# Designing a nanobody against a molybdopterin synthase sulfur carrier subunit

The target is the sulfur carrier subunit of molybdopterin synthase from Bacillales, a small protein involved in making the molybdenum cofactor.

Target sequence: MINVLLFAGIREKAGRDTIRCERKGITVGELKLWLAETYPELADDMKRVMIAVNEEFADDSTVLKDGDQVAVIPPVSGG

The binder is a nanobody, numbered sequentially along its chain rather than by an antibody scheme.

Starting design: QVQLQESGGGLVQAGGSLRLSCAASGNGFSLAVMGWYRQAPGKEREFVAAILRSGSAKYADSVKGRFTISRDNAKNTVYLQMNSLKPEDTAVYYCASLLIGYWGQGTQVTVSS

Modelled complex:
């Protein structure tokens, strides 16, 4: 179980604070694709987000483990 | 309830250095992911660097190796050390709280050739 945390505009678009992903052994890049496919309203955002896994920035090749906490960090816009 | 105040900008010659500071106030959540963005005239605001409370940092490709982001969690202050500055680094630099989508008023950095 991978726990995906959402913030700011992404949280608002998804209508939820968290998403649980039951896939195992996937990378951060694969998680972003899964999020875009499963939640089409987030597809464009997934092209521009930063990902942190357990309090460390991660790139697309990072392999996710059961129990990982994944923060989806949106780009800052307007204001 | 977040307040962000940037400082340290100015005019510097190419090849020079500047250190930007961002004095922040807010709750722990709003300060968990801090960063710097910049906006040059006629361009969109672009990402420069971000830092987690843990100290883990991420940089735009254009500044890697030249800029260093750091933070002092006891003072709620974020820094951007800018070395080997180029004219294309000229912009207004904004401190940001990324999890709430908020940024300060900005500080001007001008790099002359």
């Amino acid at each position: 179980m991978i726990n995906v945390l959402l913030f700011a505009g992404i949280r608002e678009k998804a209508g939820r604070d968290t998403i649980r992903c039951e896939r195992k052994g996937i990378t951060v890049g694969e998680l972003k694709l899964w999020l875009a496919e499963t939640y089409p309203e987030l597809a464009d955002d997934m092209k521009r987000v930063m990902i942190a896994v357990n309090e460390e920035f991660a790139d697309d090749s990072t392999v996710l483990k059961d129990g990982d906490q994944v923060a989806v960090i949106p780009p800052v816009s307007g204001g | 309830q977040v307040q962000l105040q940037e400082s340290g900008g100015g005019l510097v010659q190419a090849g020079g250095s500047l250190r930007l500071s961002c004095a922040a106030s807010g709750n722990g959540f709003s300060l968990a992911v801090m960063g710097w963005y910049r906006q040059a005239p006629g361009k969109e605001r672009e990402f420069v660097a971000a830092i987690l409370r843990s100290g883990s940092a991420k940089y735009a490709d254009s500044v890697k190796g030249r800029f260093t982001i750091s933070r002092d969690n006891a003072k709620n202050t974020v820094y951007l050390q800018m070395n080997s500055l180029k004219p294309e680094d000229t912009a207004v630099y904004y401190c940001a709280s990324l999890l709430i989508g908020y940024w300060g008023q900005g500080t001007q950095v001008t790099v002359s050739s």

The site on the target includes strand residues Met50 and Ile73, loop residues Phe7 and Glu55 to Phe57, and the C-terminal tail around Val76. All structures and binding outcomes here are computed, not measured. Each variant is built on the best design so far and compared with it.

## 1. Ile51Arg and Leu52Phe

In the binder's CDR2, Ile51 grazes target Phe57, while Leu52 rests against target Glu55, Glu56 and Phe57. With these edits, predicted binding is reduced. Arg51 stays peripheral. Phe52 reaches target Ala52 and Ile73 but leaves Glu56, and binder Val33 loses Ile73, so the ring may crowd its neighbour.

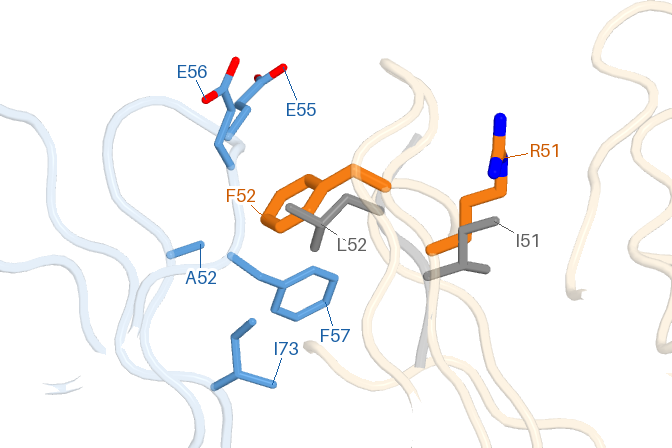
Leu52Phe and Ile51Arg near target Glu55 to Phe57 and Ile73, with old side chains gray, new ones orange and target residues blue. These views use one predicted model apiece and draw its polar contacts as dashes; the text follows the consensus of the predictions, so the two can differ.

## 2. Val33Met and Leu52Ile

Val33 in CDR1 contacts target Ile73, and Leu52 lines the target's Glu55 to Phe57 loop. This variant is a much poorer predicted binder. Met33 spreads onto target Ala52 and Phe57, Ile52 keeps only Phe57, and the binder shifts, losing Ser54's hydrogen bond to the target Glu55 backbone. The longer methionine may compete for space with binder residue 52.

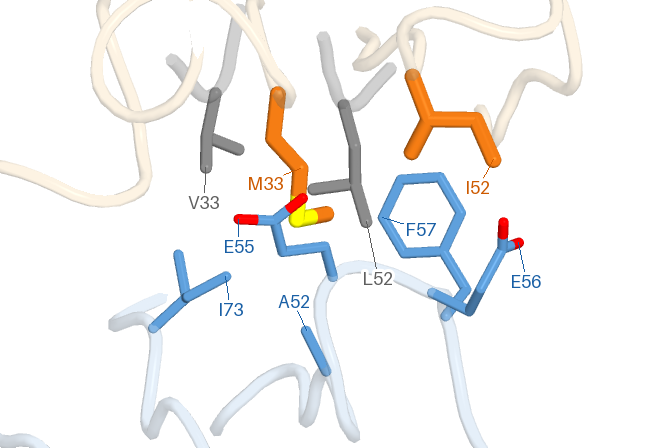
Leu52Ile and Val33Met beside target Ala52, Phe57 and Ile73.

## 3. Leu98Ala and Leu99Val

In CDR3, Leu98 covers target Ile73 and Val76, and Leu99 covers Phe7 and Ile73. Predicted binding is greatly reduced. The binder repositions, with Ala98 meeting target Phe7 and hydrogen bonding through its backbone to Arg11, while Val99 finds no lasting contact. Shortening both leucines probably removes a hydrophobic anchor.

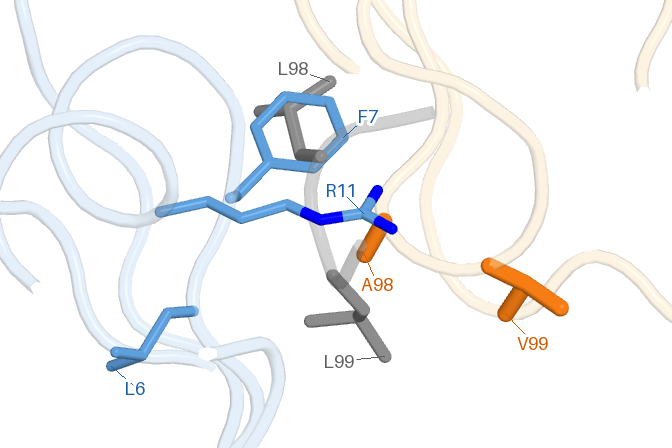
Leu98Ala and Leu99Val near target Phe7 and Arg11, with the old binder laid onto the new pose.

## 4. Leu98Ile and Gly101Arg

Leu98 spans target Ile73 and Val76, and nearby Gly101 only brushes Val76. Predicted binding is essentially unchanged. Ile98 keeps Val76 but releases Ile73, while Arg101 reaches target Ala8. A loss and a gain may cancel.

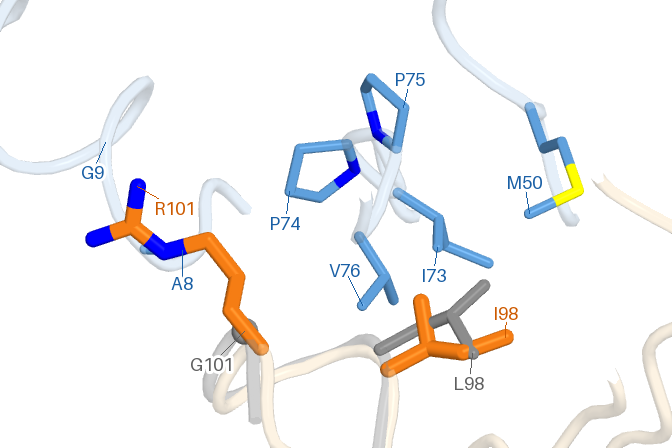
Leu98Ile and Gly101Arg near target Ala8, Ile73 and Val76.

## 5. Leu52Pro and Ser56Arg

Beside Leu52 on the target's Glu55 loop, binder Ser56 contacts Glu56 and hydrogen bonds to the Phe57 backbone. The result is a far poorer predicted binder. Pro52 retains only Phe57, and Arg56 loses the hydrogen bond and forms no salt bridge despite the nearby glutamates. Close fit seems to matter more here than opposite charge.

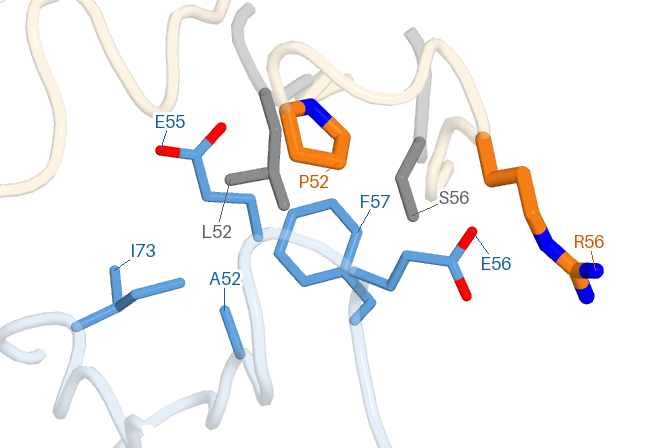
Leu52Pro and Ser56Arg beside target Glu55, Glu56 and Phe57.

## 6. Leu52Ile and Ala57Thr

Leu52 lies along target Glu55 to Phe57, and binder Ala57 scarcely reaches target Phe57. Predicted binding is improved, and both edits are carried forward. Ile52 keeps the same partners and Thr57 remains marginal, so contacts do not explain the gain. These β-branched residues might steady CDR2. Since isoleucine is accommodated here, Val33Met becomes the likelier problem in variant 2.

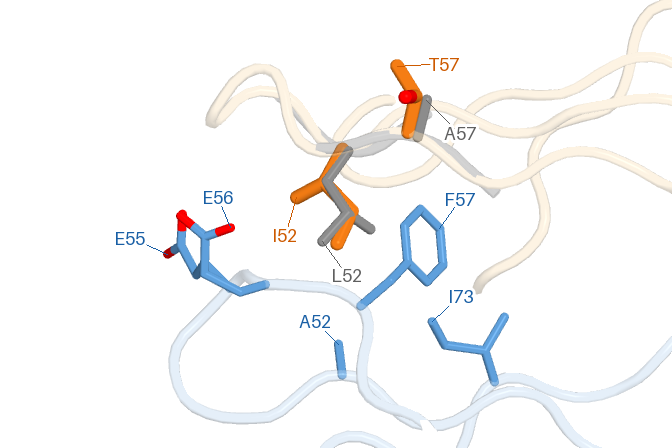
Leu52Ile and Ala57Thr beside target Glu55, Glu56 and Phe57.

## 7. Ala50Met and Ser56Tyr

Binder Ala50 sits against target Phe57, whose backbone hydrogen bonds with Ser56. Predicted binding is sharply reduced. No reliable bound arrangement emerges, so new contacts cannot be assigned. One or both larger side chains may simply not fit.

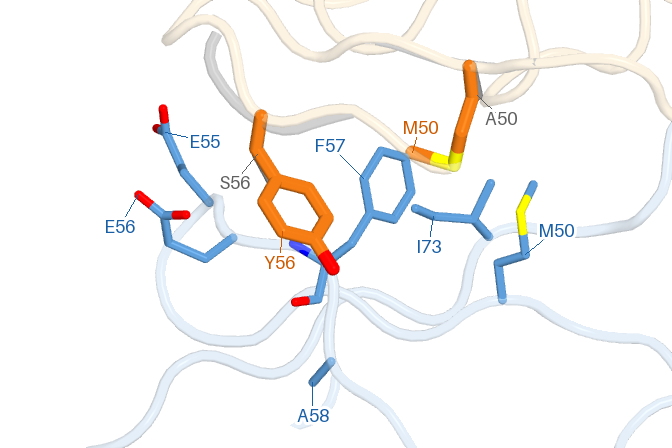
Ser56Tyr and Ala50Met near target Met50, Glu56 and Phe57, with the variant laid onto the earlier design's pose.

## 8. Ile52Val and Leu99Lys

Ile52 contacts target Glu55 to Phe57, and Leu99 bridges target Phe7 and Ile73. The variant is a much poorer predicted binder. The complex rearranges: Val52 loses Glu56, Lys99 keeps only a backbone hydrogen bond to target Arg11, and binder Leu98 leaves Val76. A new salt bridge from binder Arg53 to target Glu55 does not compensate, plausibly because hydrophobic packing matters more.

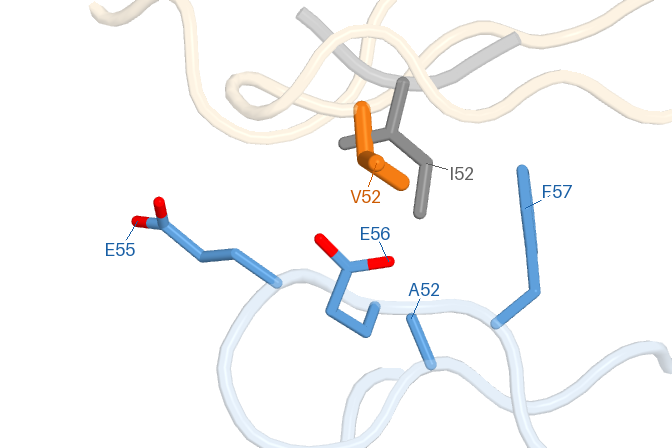
Ile52Val beside target Glu55, Glu56 and Phe57.

## 9. Lys58Tyr and Leu98Phe

Lys58 in CDR2 lies across target Met50 and Phe57, and Leu98 meets Ile73 and Val76. Here predicted binding is reduced. Tyr58 keeps the lysine's partners, while Phe98 trades Val76 for target Met50. Loosening the hold on the tail may be the cost.

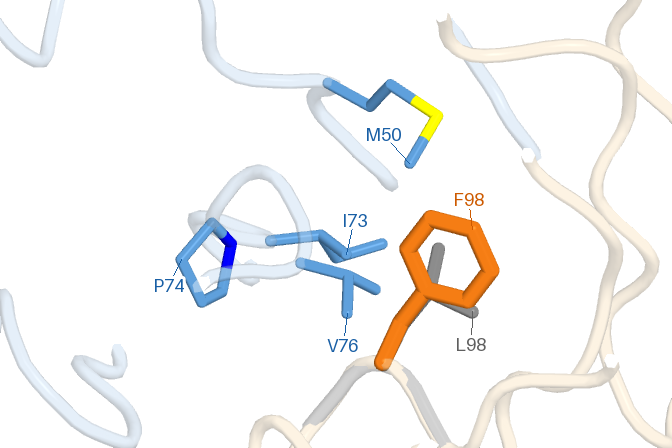
Leu98Phe among target Met50, Ile73 and Val76.

## 10. Phe29Asp and Ser56Ala

Phe29 in CDR1 rests on target Phe7, and Ser56 hydrogen bonds to the target Phe57 backbone. Together the edits greatly reduce predicted binding. Asp29 has no stable partner, and Ala56, lacking a hydroxyl, loses the hydrogen bond. Either loss could contribute.

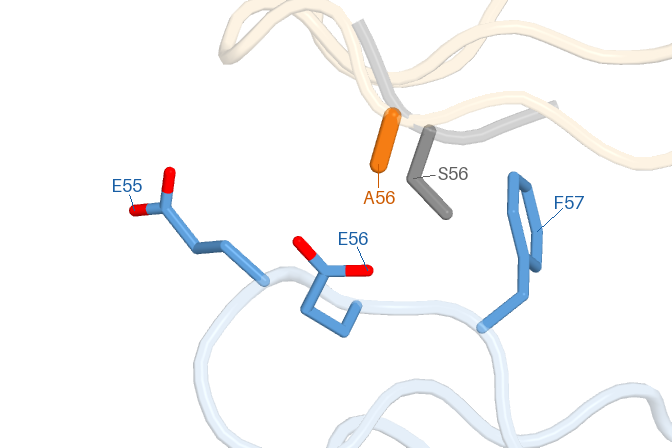
Ser56Ala beside target Glu55, Glu56 and Phe57.

## 11. Ile51Asn and Leu98Val

Ile51 lies at the fringe of target Phe57, while Leu98 contacts Ile73 and Val76. This is a poorer predicted binder. Asn51 stays marginal, and the shorter Val98 misses Val76. The lost reach may matter, as may a polar residue at a position that usually faces the nanobody core.

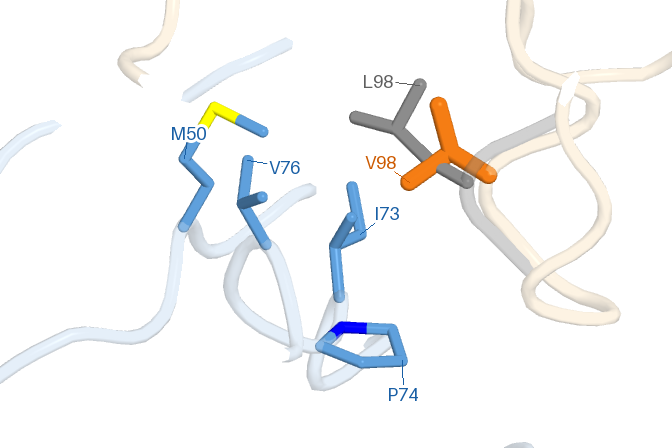
Leu98Val near target Ile73 and Val76.

## 12. Phe29Tyr and Ile51Trp

Phe29 contacts target Phe7, and Ile51 hardly meets target Phe57. Predicted binding is reduced. Tyr29 and Trp51 keep those same relationships, leaving the outcome unexplained by contacts. Tryptophan may disturb the binder's internal packing.

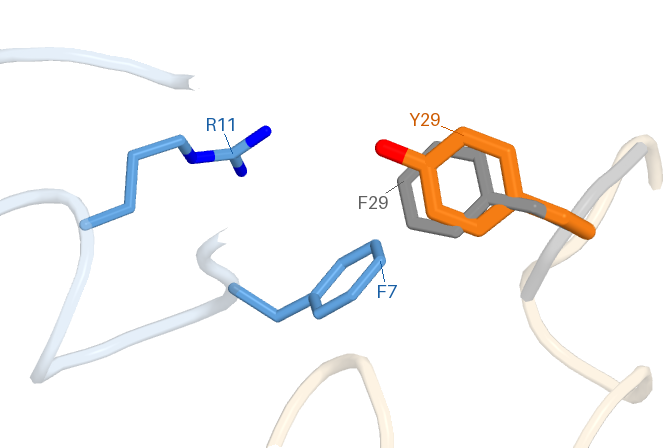
Phe29Tyr near target Phe7 and Arg11.

## 13. Ile52Val and Leu99Pro

Ile52 lines the target's Glu55 loop, and Leu99 lies on target Phe7 and Ile73. A much poorer predicted binder results. Val52 holds only Phe57, Pro99 disengages, and the binder settles in a different position. Proline probably both removes the leucine's packing and constrains CDR3, though the valine may share responsibility.

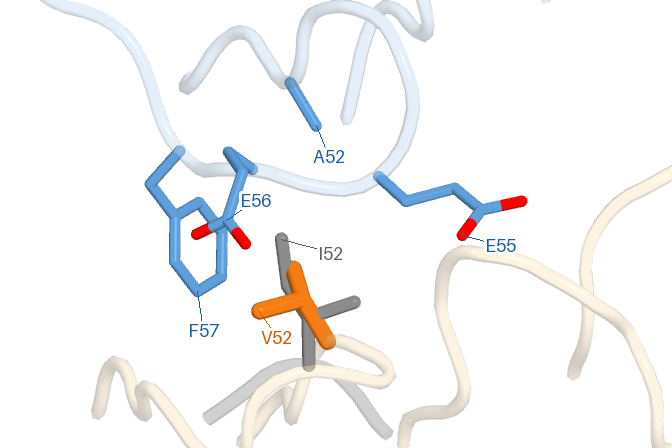
Ile52Val near target Glu55, Glu56 and Phe57.

## 14. Ile52Leu and Leu99Ile

These edits swap isomers at binder position 52, facing target Glu55 to Phe57, and position 99, facing Phe7 and Ile73. Predicted binding is reduced. Leu52 keeps the same partners, but Ile99 loses Ile73. Branching may matter at 99, although undoing Leu52Ile could also contribute.

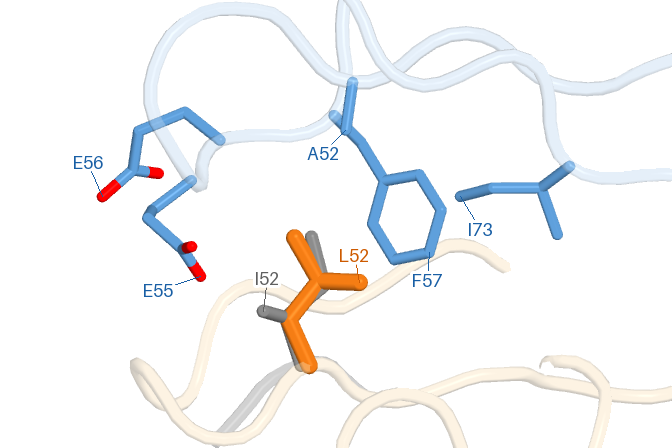
Ile52Leu beside target Glu55, Glu56 and Phe57.

## 15. Phe29Glu and Ile100Val

Phe29 leans on target Phe7, and Ile100 in CDR3 skims target Ala8. The variant is a better predicted binder, and both edits are kept. Glu29 makes no persistent contact and Val100 still skims Ala8, so contacts offer no explanation. The ring at 29 appears dispensable, which points toward Ser56Ala in variant 10, though aspartate and glutamate need not behave alike.

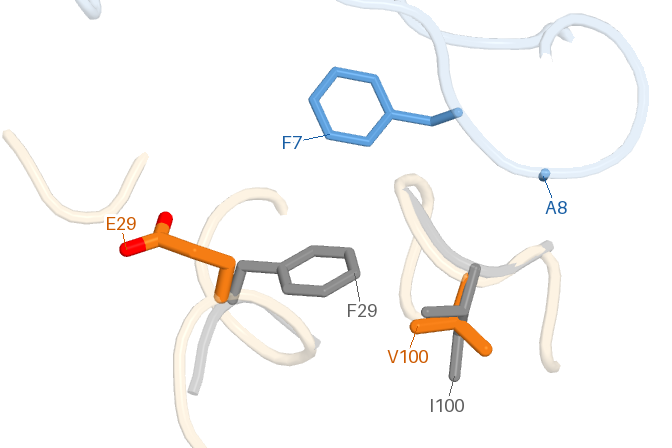
Phe29Glu and Ile100Val near target Phe7 and Ala8.

## 16. Lys58Tyr and Leu99Glu

Lys58 contacts target Met50 and Phe57, and Leu99 contacts Phe7 and Ile73. Predicted binding is strongly reduced. Tyr58 retains its partners. Glu99 keeps Phe7 and gains a backbone hydrogen bond with target Ala8, but loses Ile73. A carboxylate probably suits this nonpolar patch poorly.

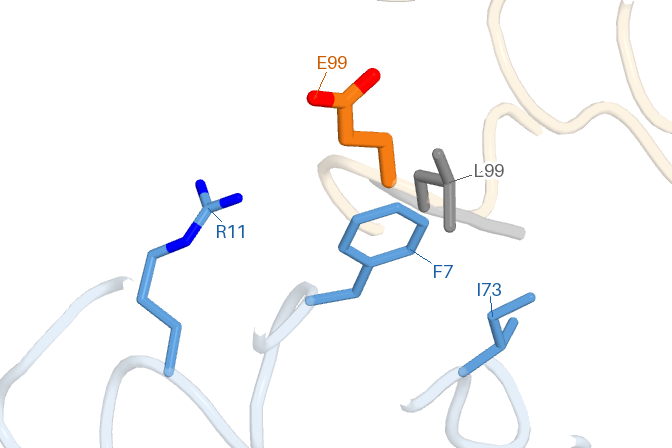
Leu99Glu near target Phe7, Arg11 and Ile73.

## 17. Gly28Asp and Ser30Ala

Neither Gly28 nor Ser30 in CDR1 has a steady target contact. With this pair, predicted binding is improved, and both edits are kept. Asp28 and Ala30 also stay clear of the target, so any effect is probably indirect, perhaps through the shape or charge of CDR1.

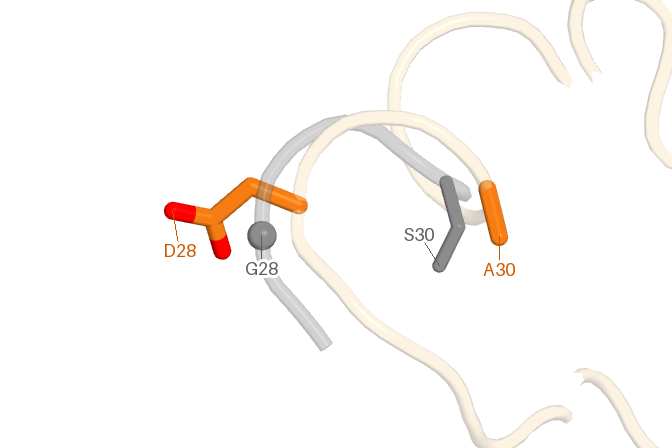
Gly28Asp and Ser30Ala, with no target residue close enough to be drawn.

## The final design

Variant 17 is the best overall, carrying Gly28Asp, Phe29Glu, Ser30Ala, Leu52Ile, Ala57Thr and Ile100Val.

Final sequence: QVQLQESGGGLVQAGGSLRLSCAASGNDEALAVMGWYRQAPGKEREFVAAIIRSGSTKYADSVKGRFTISRDNAKNTVYLQMNSLKPEDTAVYYCASLLVGYWGQGTQVTVSS

It is a far better predicted binder than the start, with a confidently modelled interface. Glu29 now lies against target Phe7 and forms a salt bridge with target Arg11, in the helix. Because the edits come in pairs, none earns credit alone.

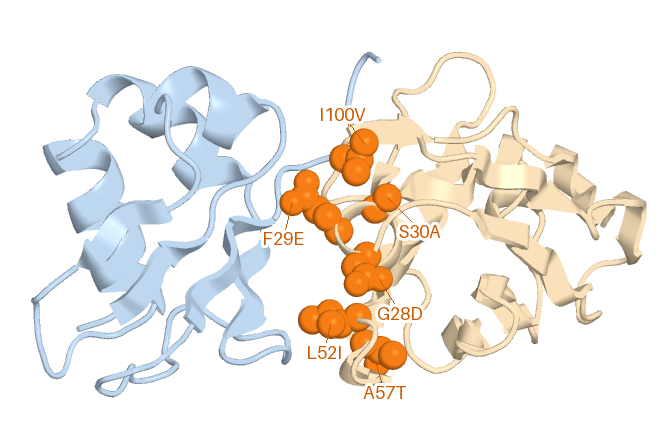
The final complex, with the target pale blue, the binder pale orange and side chains that differ from the start as orange spheres.

## What this target wants from a binder

The predictions favor a hydrophobic centre, with binder Leu98 and Leu99 covering target Phe7, Ile73 and Val76, supported by Val33. Framework residues, never edited, complete this surface: Tyr37 and Trp103 hold the target's tail, and Phe47 meets target Met50.

Along the target's Glu55 to Phe57 loop, they favor a close-fitting CDR2, with small Ala50, aliphatic Ile52, and Ser54 and Ser56 hydrogen bonding to the target backbone. Lys58 lies across target Met50 and Phe57. At the CDR1 edge, they favor an acidic loop with Glu29 near target Arg11.

Judging from these paired edits, the changes to avoid are replacing binder Leu99, Ser56 or Ile51, shortening residue 52 or 98, and adding bulk at 33, 50 or 52.